Trial notes on an antibody Fv against a C-type cytochrome

The binder covered a helical face of its target, a C-type cytochrome from Gammaproteobacteria (the sequence may be one domain of it). Cytochromes of this type carry heme and pass electrons. A greasy strip ran along that face, bordered by serines, acids and lysines. Every structure and every binding outcome below was computed by a model; none was measured in the laboratory.

Target sequence: MLFIRKLLAVGFLGLTVSGPSSAKEEQFVTLGVQFEAGRQIWLGTCASCHGYGIAGAPIPMQPKAWADRVSKPSAELYDHAINGFFGPGDTYMPPRGGNENLSDNEIQQAVDYMVALAIFYIQKEEKMQ

Starting Fv, heavy chain (HC) and light chain (LC): VH: DVQLQESGPSLVKPSQTLSLTCSVTGDSIDVRLWSWIRKFPGNRLEYMGYVLLDGDATYNPSLKSRISITRDTSKNQYYLDLNSVTTEDTATYYCANYASDYWGQGTLVTVSA VL: DIVLTQSPATLSVTPGNSVSLSCRASQSVSNYLHWYQQKSHESPRLLIKYTSTLESGIPSRFSGSGSGTDFTLSINSVETEDFGMYFCQQRDRSPRTFGGGTKLEIK

The two are predicted to dock like this:
């Protein structure tokens, strides 16, 4: 079709189209008003790694990666996000996702959204079984 | 530190509803997932279900329409109601988080006339 | 429901010896198989997650192996504090199910 001009990434033919950010942004679902502020913060800072698995970041849209993580104590998840954390396989999450302008409360809201996003996909997978 | 504590009656008569409370401290129940598990005499464990972020619940199909798991976020508590109990529901009941790495102490509930 | 069959039902061992406990699933659970210990009058304690990952604070004499349908918990040089019940749990499919348990007791 004629939108190949926008998507000549690998020549073809092609066909589709969509930019990567468009497809991934549909997966970053809205989860209600209590999570919306956290969602905006997560999209602006955390999604560059956690939305795409960069540097080994666990992806919330992959239920098996998050099944244990969704039940970790909130204080542990907040501490790791605020102060940084070395994970399995020598992975590293930088303090505040690399954005030192975010407050502790903003980081906590982003973490709560990310956990809720992971839970949404866990529930979706369970319903498909 | 996350802590869970079960409370409720230790004796329930057949055909009544078994009602238990789990009190959670050290974390908030409205942003995480919390479950009920029971252990029968003879050491058989059964995963009963868990409450979701929106307050709805997912149940083991073996318990079908007899089970209800609800919560009160203002009290940081969640609840188990099991209707129409029989002596086969005699068990130790545990509350636990979804990953089942934090458990309450358990409460023995005996169903007997 | 996925049935987990644990064997043996009871295992008697002299402290210092090593043991292996078996858990078999009625169908594949990939690596989503976890192990719990429960001592008398205590709640279950998570030992091993995802077949072989040791939970924080669990002694290194515990290890797990296997995949698919056949899983093993191993205890190298059993200590007196290790006696009690051991359960496997699968989390691959709803509902989550547990094995019937293995009682580890002193010989």
């Amino acid at each position: 079709m004629l939108f190949i001009r926008k998507l000549l990434a690998v020549g073809f033919l092609g066909l589709t189209v969509s930019g990567p950010s468009s497809a991934k942004e549909e997966q970053f679902v809205t989860l209600g008003v209590q999570f919306e502020a956290g969602r905006q913060i997560w999209l602006g800072t955390c999604a560059s790694c956690h939305g795409y698995g960069i540097a080994g970041a666990p992806i919330p849209m992959q239920p098996k990666a998050w099944a244990d993580r969704v039940s970790k104590p909130s204080a542990e998840l907040y501490d790791h996000a605020i102060n940084g954390f070395f994970g399995p396989g020598d992975t590293y999450m930088p303090p505040r996702g690399g954005n030192e302008n975010l407050s502790d409360n903003e980081i906590q809201q982003a973490v709560d959204y990310m956990v809720a996003l992971a839970i949404f996909y866990i529930q979706k997978e369970e319903k498909m079984q | 530190d996350v802590q869970l504590q079960e409370s409720g009656p230790s004796l329930v008569k057949p055909s009544q509803t078994l009602s238990l409370t789990c009190s959670v401290t050290g974390d908030s129940i409205d942003v995480r997932l919390w479950s009920w598990i029971r252990k029968f005499p003879g050491n058989r464990l059964e995963y009963m279900g868990y409450v979701l972020l929106d307050g709805d619940a997912t149940y083991n199909p073996s318990l079908k329409s007899r089970i209800s798991i609800t919560r009160d976020t203002s009290k940081n508590q969640y609840y188990l109601d099991l209707n129409s109990v029989t002596t086969e529901d005699t068990a130790t009941y545990y509350c636990a988080n979804y990953a089942s790495d934090y458990w309450g102490q358990g409460t023995l509930v005996t169903v007997s006339a | 429901d996925i049935v987990l069959t644990q064997s043996p039902a009871t295992l008697s061992v002299t402290p210092g010896n090593s043991v292996s406990l078996s858990c078999r699933a009625s169908q594949s659970v990939s690596n989503y198989l976890h192990w719990y210990q429960q001592k008398s009058h205590e709640s279950p304690r998570l030992l091993i997650k995802y077949t072989s990952t040791l939970e924080s604070g669990i002694p290194s004499r515990f290890s797990g192996s296997g995949s698919g349908t056949d899983f093993t918990l191993s205890i190298n040089s059993v200590e007196t504090e290790d006696f009690g019940m051991y359960f496997c749990q699968q989390r691959d499919r709803s509902p989550r199910t547990f094995g019937g348990g293995t009682k580890l007791e002193i010989k």

Residues were numbered sequentially along each chain as shown, not by an antibody scheme. In the starting model, the HC loops lay over target Phe35, Ala116 and Ile119, and reached Ser71 and Ser74 on one side and Glu126 on the other. The LC sat near target Lys64 and Asp68. This design was the first baseline.

Trial 1 combined HC Asp30Asn + Leu53Phe. The pair ranked better than the starting design and became the baseline. Asp30, in CDR-H1, had only grazed target Gln34, and Asn30 had no steady contact. In CDR-H2, Phe53 kept Leu53's packing on target Phe35, Ala116 and Ile119. HC Val31 gained packing on Val115 and Ala116, while HC Arg32 lost its salt bridge with Asp112. A broad aromatic side chain probably suited the greasy strip, though the trial did not separate the two substitutions.

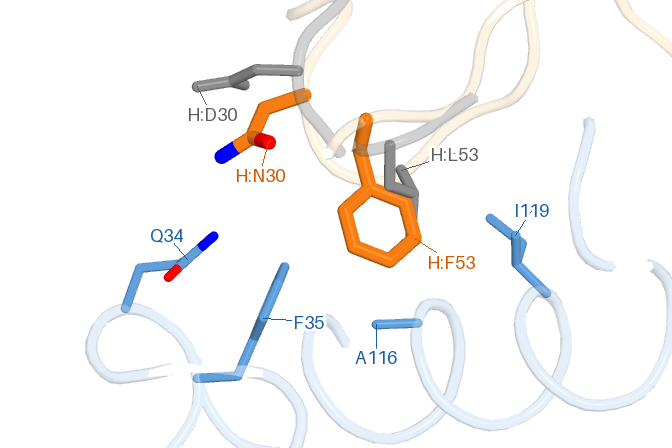
Close-up of HC Leu53Phe and Asp30Asn, with the old side chain in gray, the new one in orange and target Gln34, Phe35, Ala116 and Ile119 in blue. These views use one predicted model apiece and draw its polar contacts as dashes; a bond that most other predictions lack is treated as absent in the text.

Trial 2 made the substitution HC Tyr98Phe. Computed binding went down sharply, and the baseline stood. Tyr98, in CDR-H3, had packed on target Ile122 and hydrogen-bonded to Glu126. Phenylalanine keeps the ring but has no hydroxyl, so the loss of that polar partner may have mattered. The model gave no trustworthy placement for Phe98.

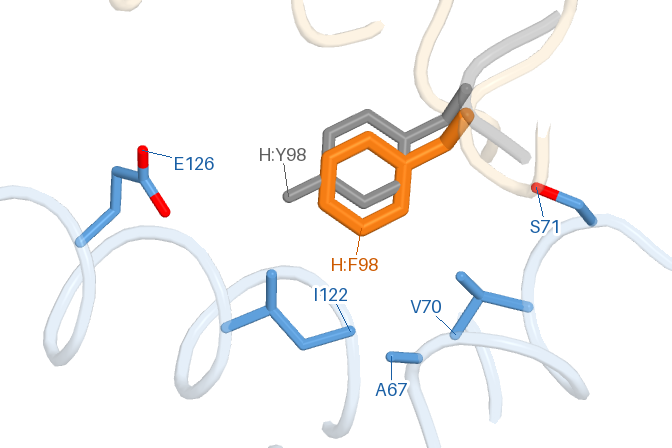
Close-up of HC Tyr98Phe with target Ala67, Val70, Ser71, Ile122 and Glu126.

Trial 3 paired HC Tyr98Arg with LC Tyr32Glu. The pair was predicted to destabilize the complex strongly, so the baseline was kept. Arg98 replaced the tyrosine beside target Ile122 and Glu126, while Glu32 replaced a CDR-L1 tyrosine that had packed on Lys64. Opposite charges faced each other at both sites, yet that was evidently not enough; losing two aromatic rings may have cost more. Neither new side chain was placed reliably, and the blame could not be divided.

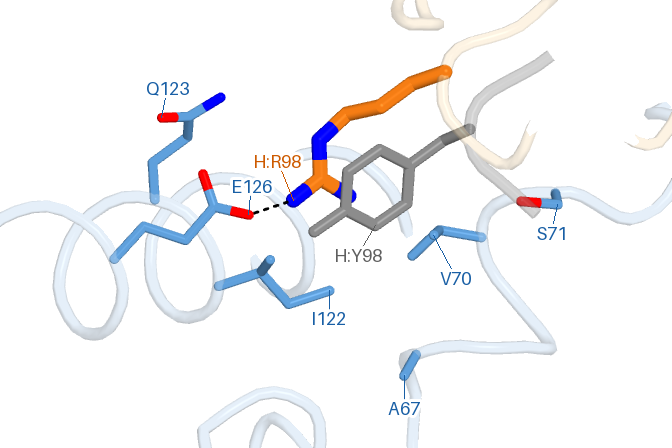
Close-up of HC Tyr98Arg with target Ala67, Val70, Ser71, Ile122, Gln123 and Glu126.

Trial 4 joined HC Val31Lys + Ala99Tyr. It ranked far worse, leaving the baseline unchanged. Val31, in CDR-H1, had packed on target Phe35, Asp112, Val115 and Ala116; Ala99, in CDR-H3, had made a backbone hydrogen bond to Ser71. A charged lysine among greasy neighbors and a bulky tyrosine in place of a small alanine were both plausible causes. With no dependable pose, the trial could not choose between them.

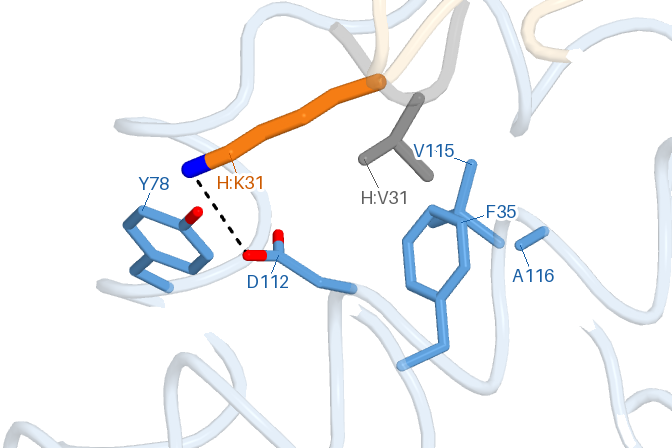
Close-up of HC Val31Lys with target Phe35, Tyr78, Asp112, Val115 and Ala116.

Trial 5 was a single substitution, HC Leu33Val. Computed binding fell by a large margin, and the baseline remained. Leu33, in CDR-H1, had packed on target Ile119. Valine is just as greasy but smaller, so it may have filled the space less well. That one contact hardly accounts for so large a drop, and the new side chain had no reliable pose to add detail.

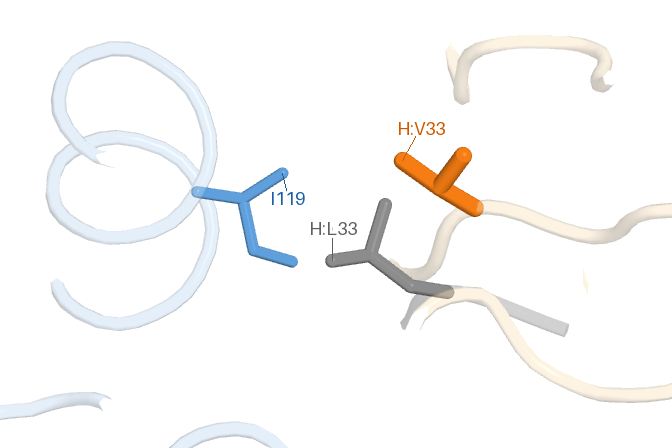
Close-up of HC Leu33Val with target Ile119.

Trial 6 returned to CDR-H3 with HC Tyr98Ile. The variant ranked far worse and was not carried forward. Isoleucine could still offer a greasy surface to target Ile122, but it had neither the ring nor the hydroxyl that tyrosine had brought to Ile122 and Glu126. Greasiness alone was apparently insufficient here. Again, the model did not settle on a dependable position for the new residue.

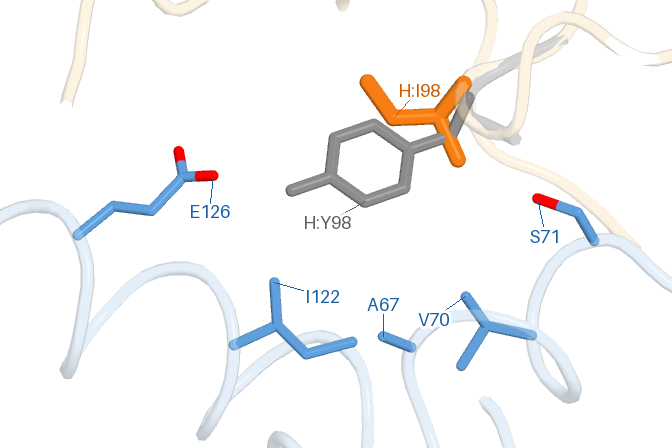
Close-up of HC Tyr98Ile, the variant laid onto the earlier design's pose, with target Ala67, Val70, Ser71, Ile122 and Glu126.

Trial 7 put together HC Asp56Glu and LC Ser94Gly. A strong destabilization was predicted, and the baseline held. Asp56, in CDR-H2, had hydrogen-bonded to target Gln123 and formed a salt bridge with Lys127. Ser94, in CDR-L3, had made a backbone hydrogen bond to Gln129. Glutamate kept the charge but was longer, which may have disturbed a close fit; glycine removed a side chain. The model could not place either one confidently, so the cause stayed open.

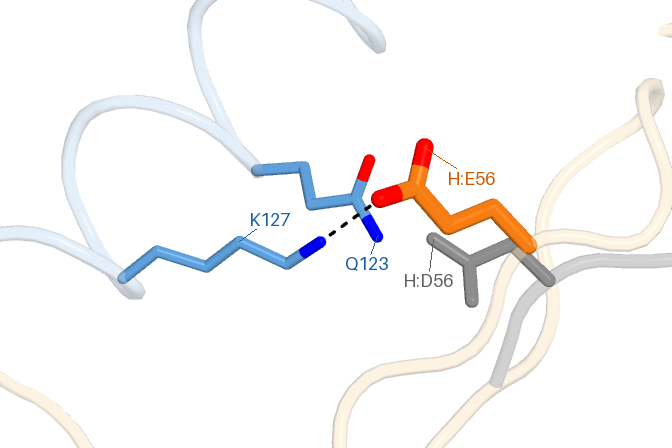
Close-up of HC Asp56Glu with target Gln123 and Lys127.

Trial 8 tested HC Asp27Glu + Phe53Tyr. This pair ranked worse, though not drastically, and the baseline stayed. Glu27, in CDR-H1, kept the hydrogen bonds to the side chain and backbone of target Ser74, and Tyr53 still packed on Phe35, Ala116 and Ile119. The one listed loss was HC Val31's packing on Ala116. The added hydroxyl of Tyr53 may have been unwelcome on a greasy patch, but the contacts explained little.

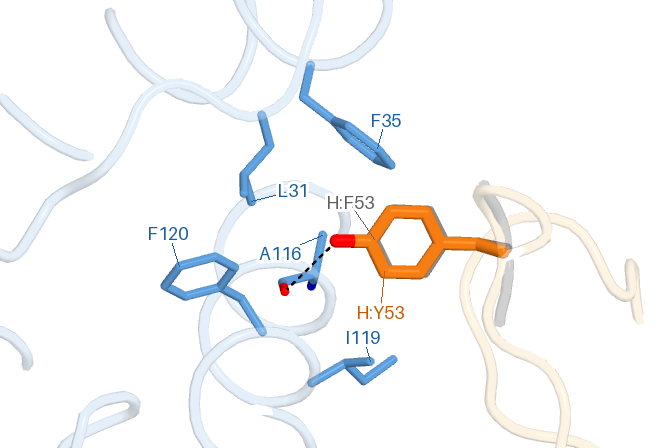
Close-up of HC Phe53Tyr with target Leu31, Phe35, Ala116, Ile119 and Phe120.

Trial 9 shortened a CDR-H2 side chain with HC Leu52Ala. Computed binding went up by a large margin, and the variant became the baseline. Leu52 had packed on target Ile119 and Gln123, whereas Ala52 only brushed them. HC Tyr50 and Tyr98 both lost hydrogen bonds to Glu126, so that bond at Tyr98 was not indispensable in every model. HC Leu33 gained packing on Ile122, and LC Arg91 gained a backbone hydrogen bond to Lys64. The smaller side chain may have eased crowding, but the contact list did not account for the size of the gain.

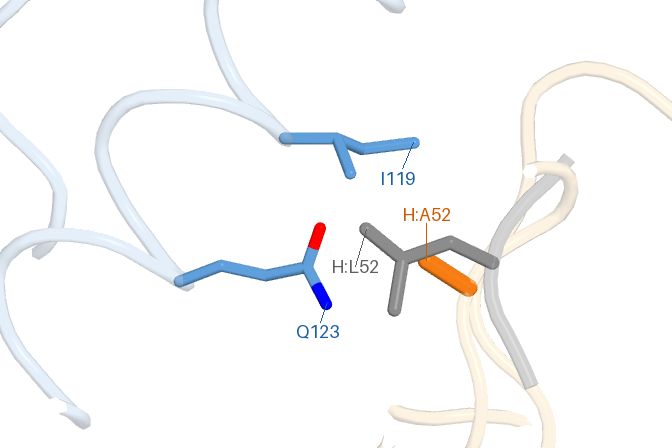
Close-up of HC Leu52Ala with target Ile119 and Gln123.

Trial 10 tried HC Ala57Pro, also in CDR-H2. It ranked about level with the baseline, which was retained. Ala57's backbone hydrogen bond to target Lys127 disappeared, leaving Pro57 only a slight touch there. HC Tyr50 and Tyr98 regained hydrogen bonds to Glu126, while LC Ser94 lost its own. These gains and losses may simply have offset one another.

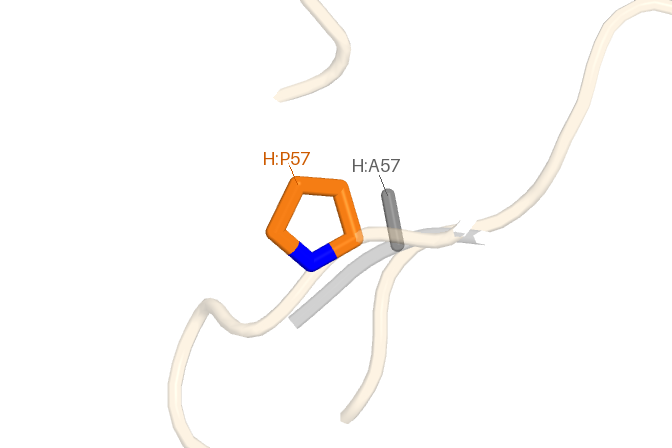
Close-up of HC Ala57Pro, with no target residue close enough to be drawn.

Trial 11 substituted HC Asp27Leu. The complex was predicted to be strongly destabilized, and the baseline did not change. Asp27 had hydrogen-bonded to both the side chain and the backbone of target Ser74. Leu27 packed on Pro73 instead, where HC Val2 and Tyr102 lost their packing, and HC Tyr98 lost its backbone hydrogen bond to Ser71. A greasy side chain could not replace the polar contacts with Ser74, which probably outweighed the regained hydrogen bonds from Tyr50 and Tyr98 to Glu126.

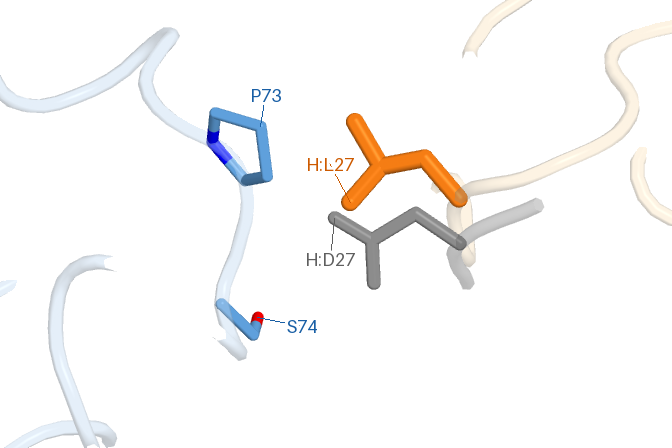
Close-up of HC Asp27Leu with target Pro73 and Ser74.

Trial 12 moved to the light-chain framework with LC Lys49Phe. The variant ranked worse, so the baseline was kept. Lys49 had formed a salt bridge with target Asp68; Phe49 made only marginal contact with it. LC Arg91 also lost its backbone hydrogen bond to Lys64, although HC Asn97 and Ala99 gained some packing on Ser71 and Asp68. Removing a positive charge opposite an acid was the likeliest reason.

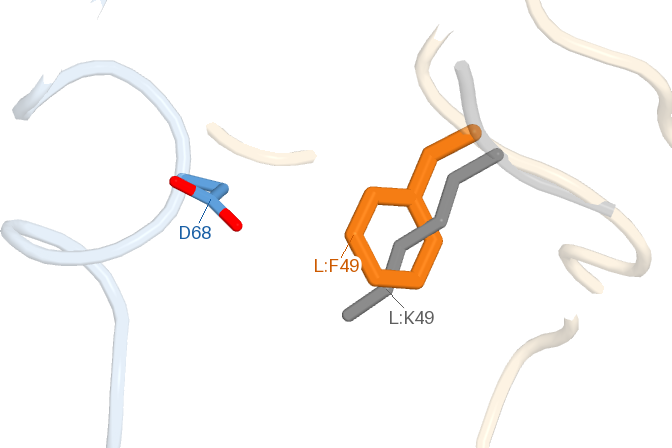
Close-up of LC Lys49Phe with target Asp68.

Trial 13 coupled HC Arg32Glu with LC Tyr32Arg. Computed binding dropped heavily, and the baseline stood. In CDR-H1, Arg32 had hydrogen-bonded to Ser74 and to the backbone of target Val70 and Lys72; Glu32 bonded to Ser71 instead. In CDR-L1, Arg32 still packed on Lys64 but set two positive charges close together. HC Asp27 also lost its hydrogen bonds to Ser74. Reversed charge on one chain and repulsion on the other could each have contributed.

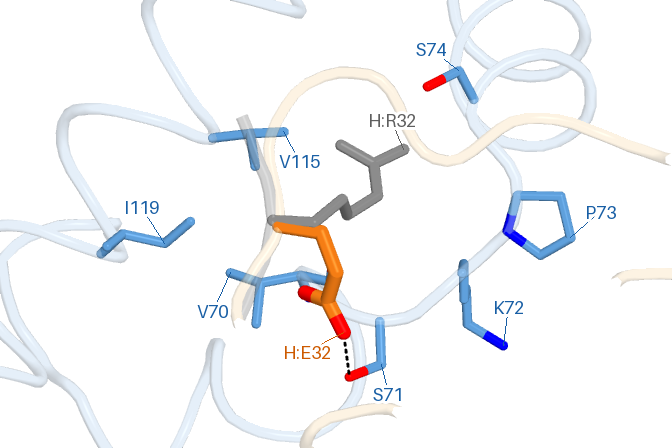
Close-up of HC Arg32Glu with target Val70, Ser71, Lys72, Pro73, Ser74, Val115 and Ile119.

Trial 14 combined HC Arg32Trp and LC Ser94His. It ranked far worse and was set aside. Trp32 packed on target Val70 but kept none of Arg32's hydrogen bonds, and HC Val31 lost packing on Phe35 and Ala116. His94 packed on Glu126 and retained the backbone hydrogen bond to Gln129. The large, mostly greasy tryptophan was probably a poor stand-in for arginine, though the histidine's share remained unknown.

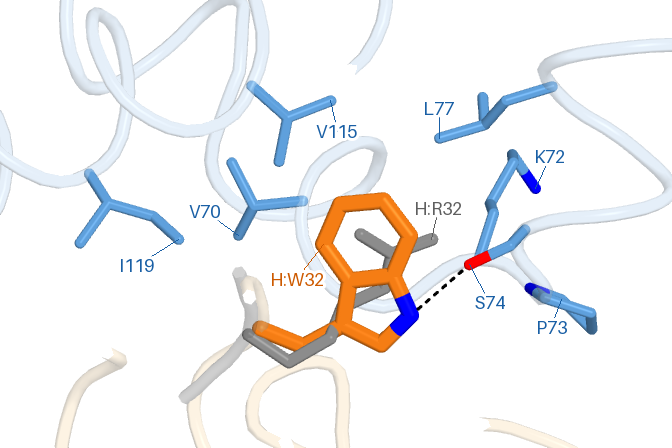
Close-up of HC Arg32Trp with target Val70, Lys72, Pro73, Ser74, Leu77, Val115 and Ile119.

Trial 15 brought in HC Thr58Leu + LC Ser94Val. The pair was predicted to stabilize the complex and became the baseline. Thr58, in CDR-H2, had only skimmed target Glu126 and Lys127; Leu58 packed on both. Val94 packed on Glu126 and Gln129 and kept the backbone hydrogen bond to Gln129, giving up Ser94's bond to Glu126. HC Tyr50 and Tyr98 again hydrogen-bonded to Glu126. Larger greasy side chains may have covered this edge better, but neither substitution was tested alone.

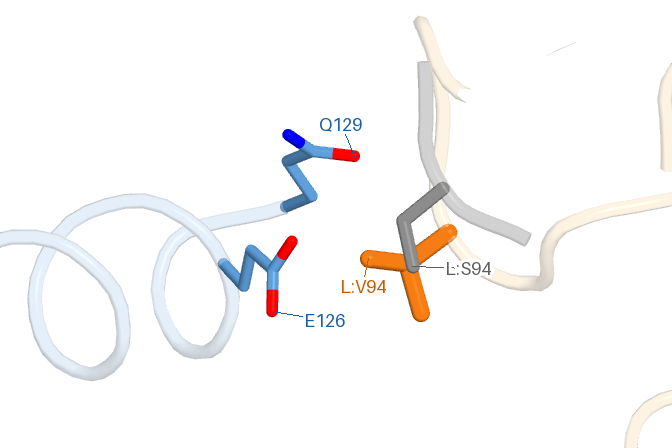
Close-up of LC Ser94Val with target Glu126 and Gln129.

Trial 16 made the substitution HC Val31Arg. Computed binding went down, and the baseline was unchanged. Arg31 formed a salt bridge with target Asp112 and a hydrogen bond to Ser74, but Val31's packing on Phe35, Val115 and Ala116 was gone. The new charge pair apparently did not repay the lost greasy contact.

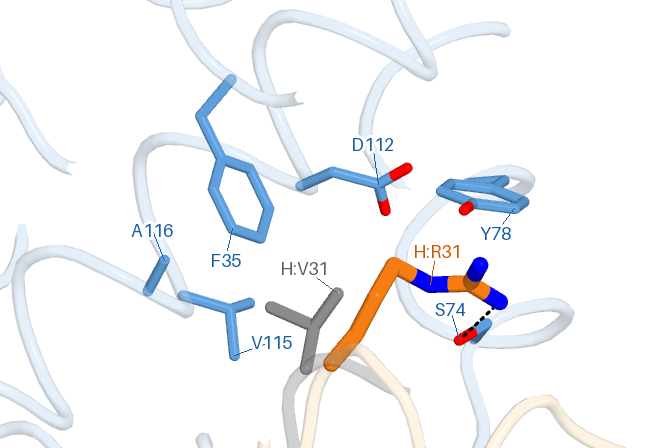
Close-up of HC Val31Arg with target Phe35, Ser74, Tyr78, Asp112, Val115 and Ala116.

The baseline after trial 15 was therefore the best design overall, and it ranked far better than the start. It carried HC Asp30Asn, Leu52Ala, Leu53Phe and Thr58Leu, with LC Ser94Val.

Final Fv, heavy and light chains: VH: DVQLQESGPSLVKPSQTLSLTCSVTGDSINVRLWSWIRKFPGNRLEYMGYVAFDGDALYNPSLKSRISITRDTSKNQYYLDLNSVTTEDTATYYCANYASDYWGQGTLVTVSA VL: DIVLTQSPATLSVTPGNSVSLSCRASQSVSNYLHWYQQKSHESPRLLIKYTSTLESGIPSRFSGSGSGTDFTLSINSVETEDFGMYFCQQRDRVPRTFGGGTKLEIK

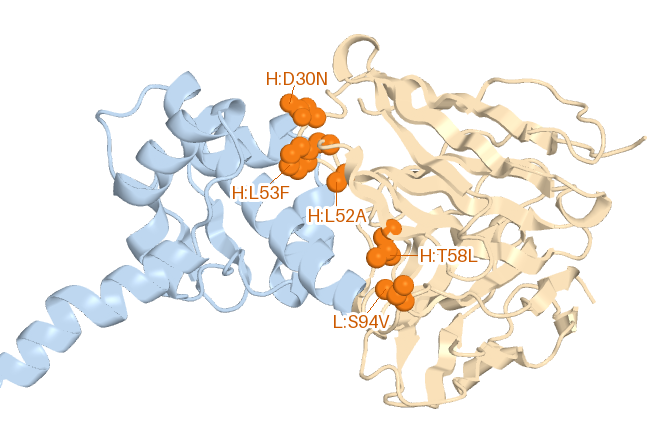
The whole final complex, with the target in pale blue, the binder in pale orange and the side chains that differ from the start as orange spheres.

Taken together, the predictions favored a greasy center with polar contacts around it. Over target Phe35, Ala116 and Ile119, they favored valine at HC 31, leucine at HC 33 and, less certainly, phenylalanine at HC 53. Arginine at 31 ranked worse despite its salt bridge. At HC 52, small alanine was strongly preferred to leucine, so more bulk was not always better.

HC 98 called for tyrosine: phenylalanine and isoleucine both failed badly in the model, as did arginine in a pair. Near target Ser74, aspartate at HC 27 was clearly favored over leucine. Arginine at HC 32 looked valuable, though both of its replacements were tested alongside other substitutions. On the light chain, lysine at 49 suited target Asp68, and tyrosine at 32 looked sensible beside Lys64, again from paired trials only.

Toward target Glu126, Lys127 and Gln129, leucine at HC 58 and valine at LC 94 were favored as a pair. HC 57 appeared tolerant. The predictions advised against placing charge in the greasy strip, trimming Leu33, or trading the polar contacts at Ser74 for greasy ones.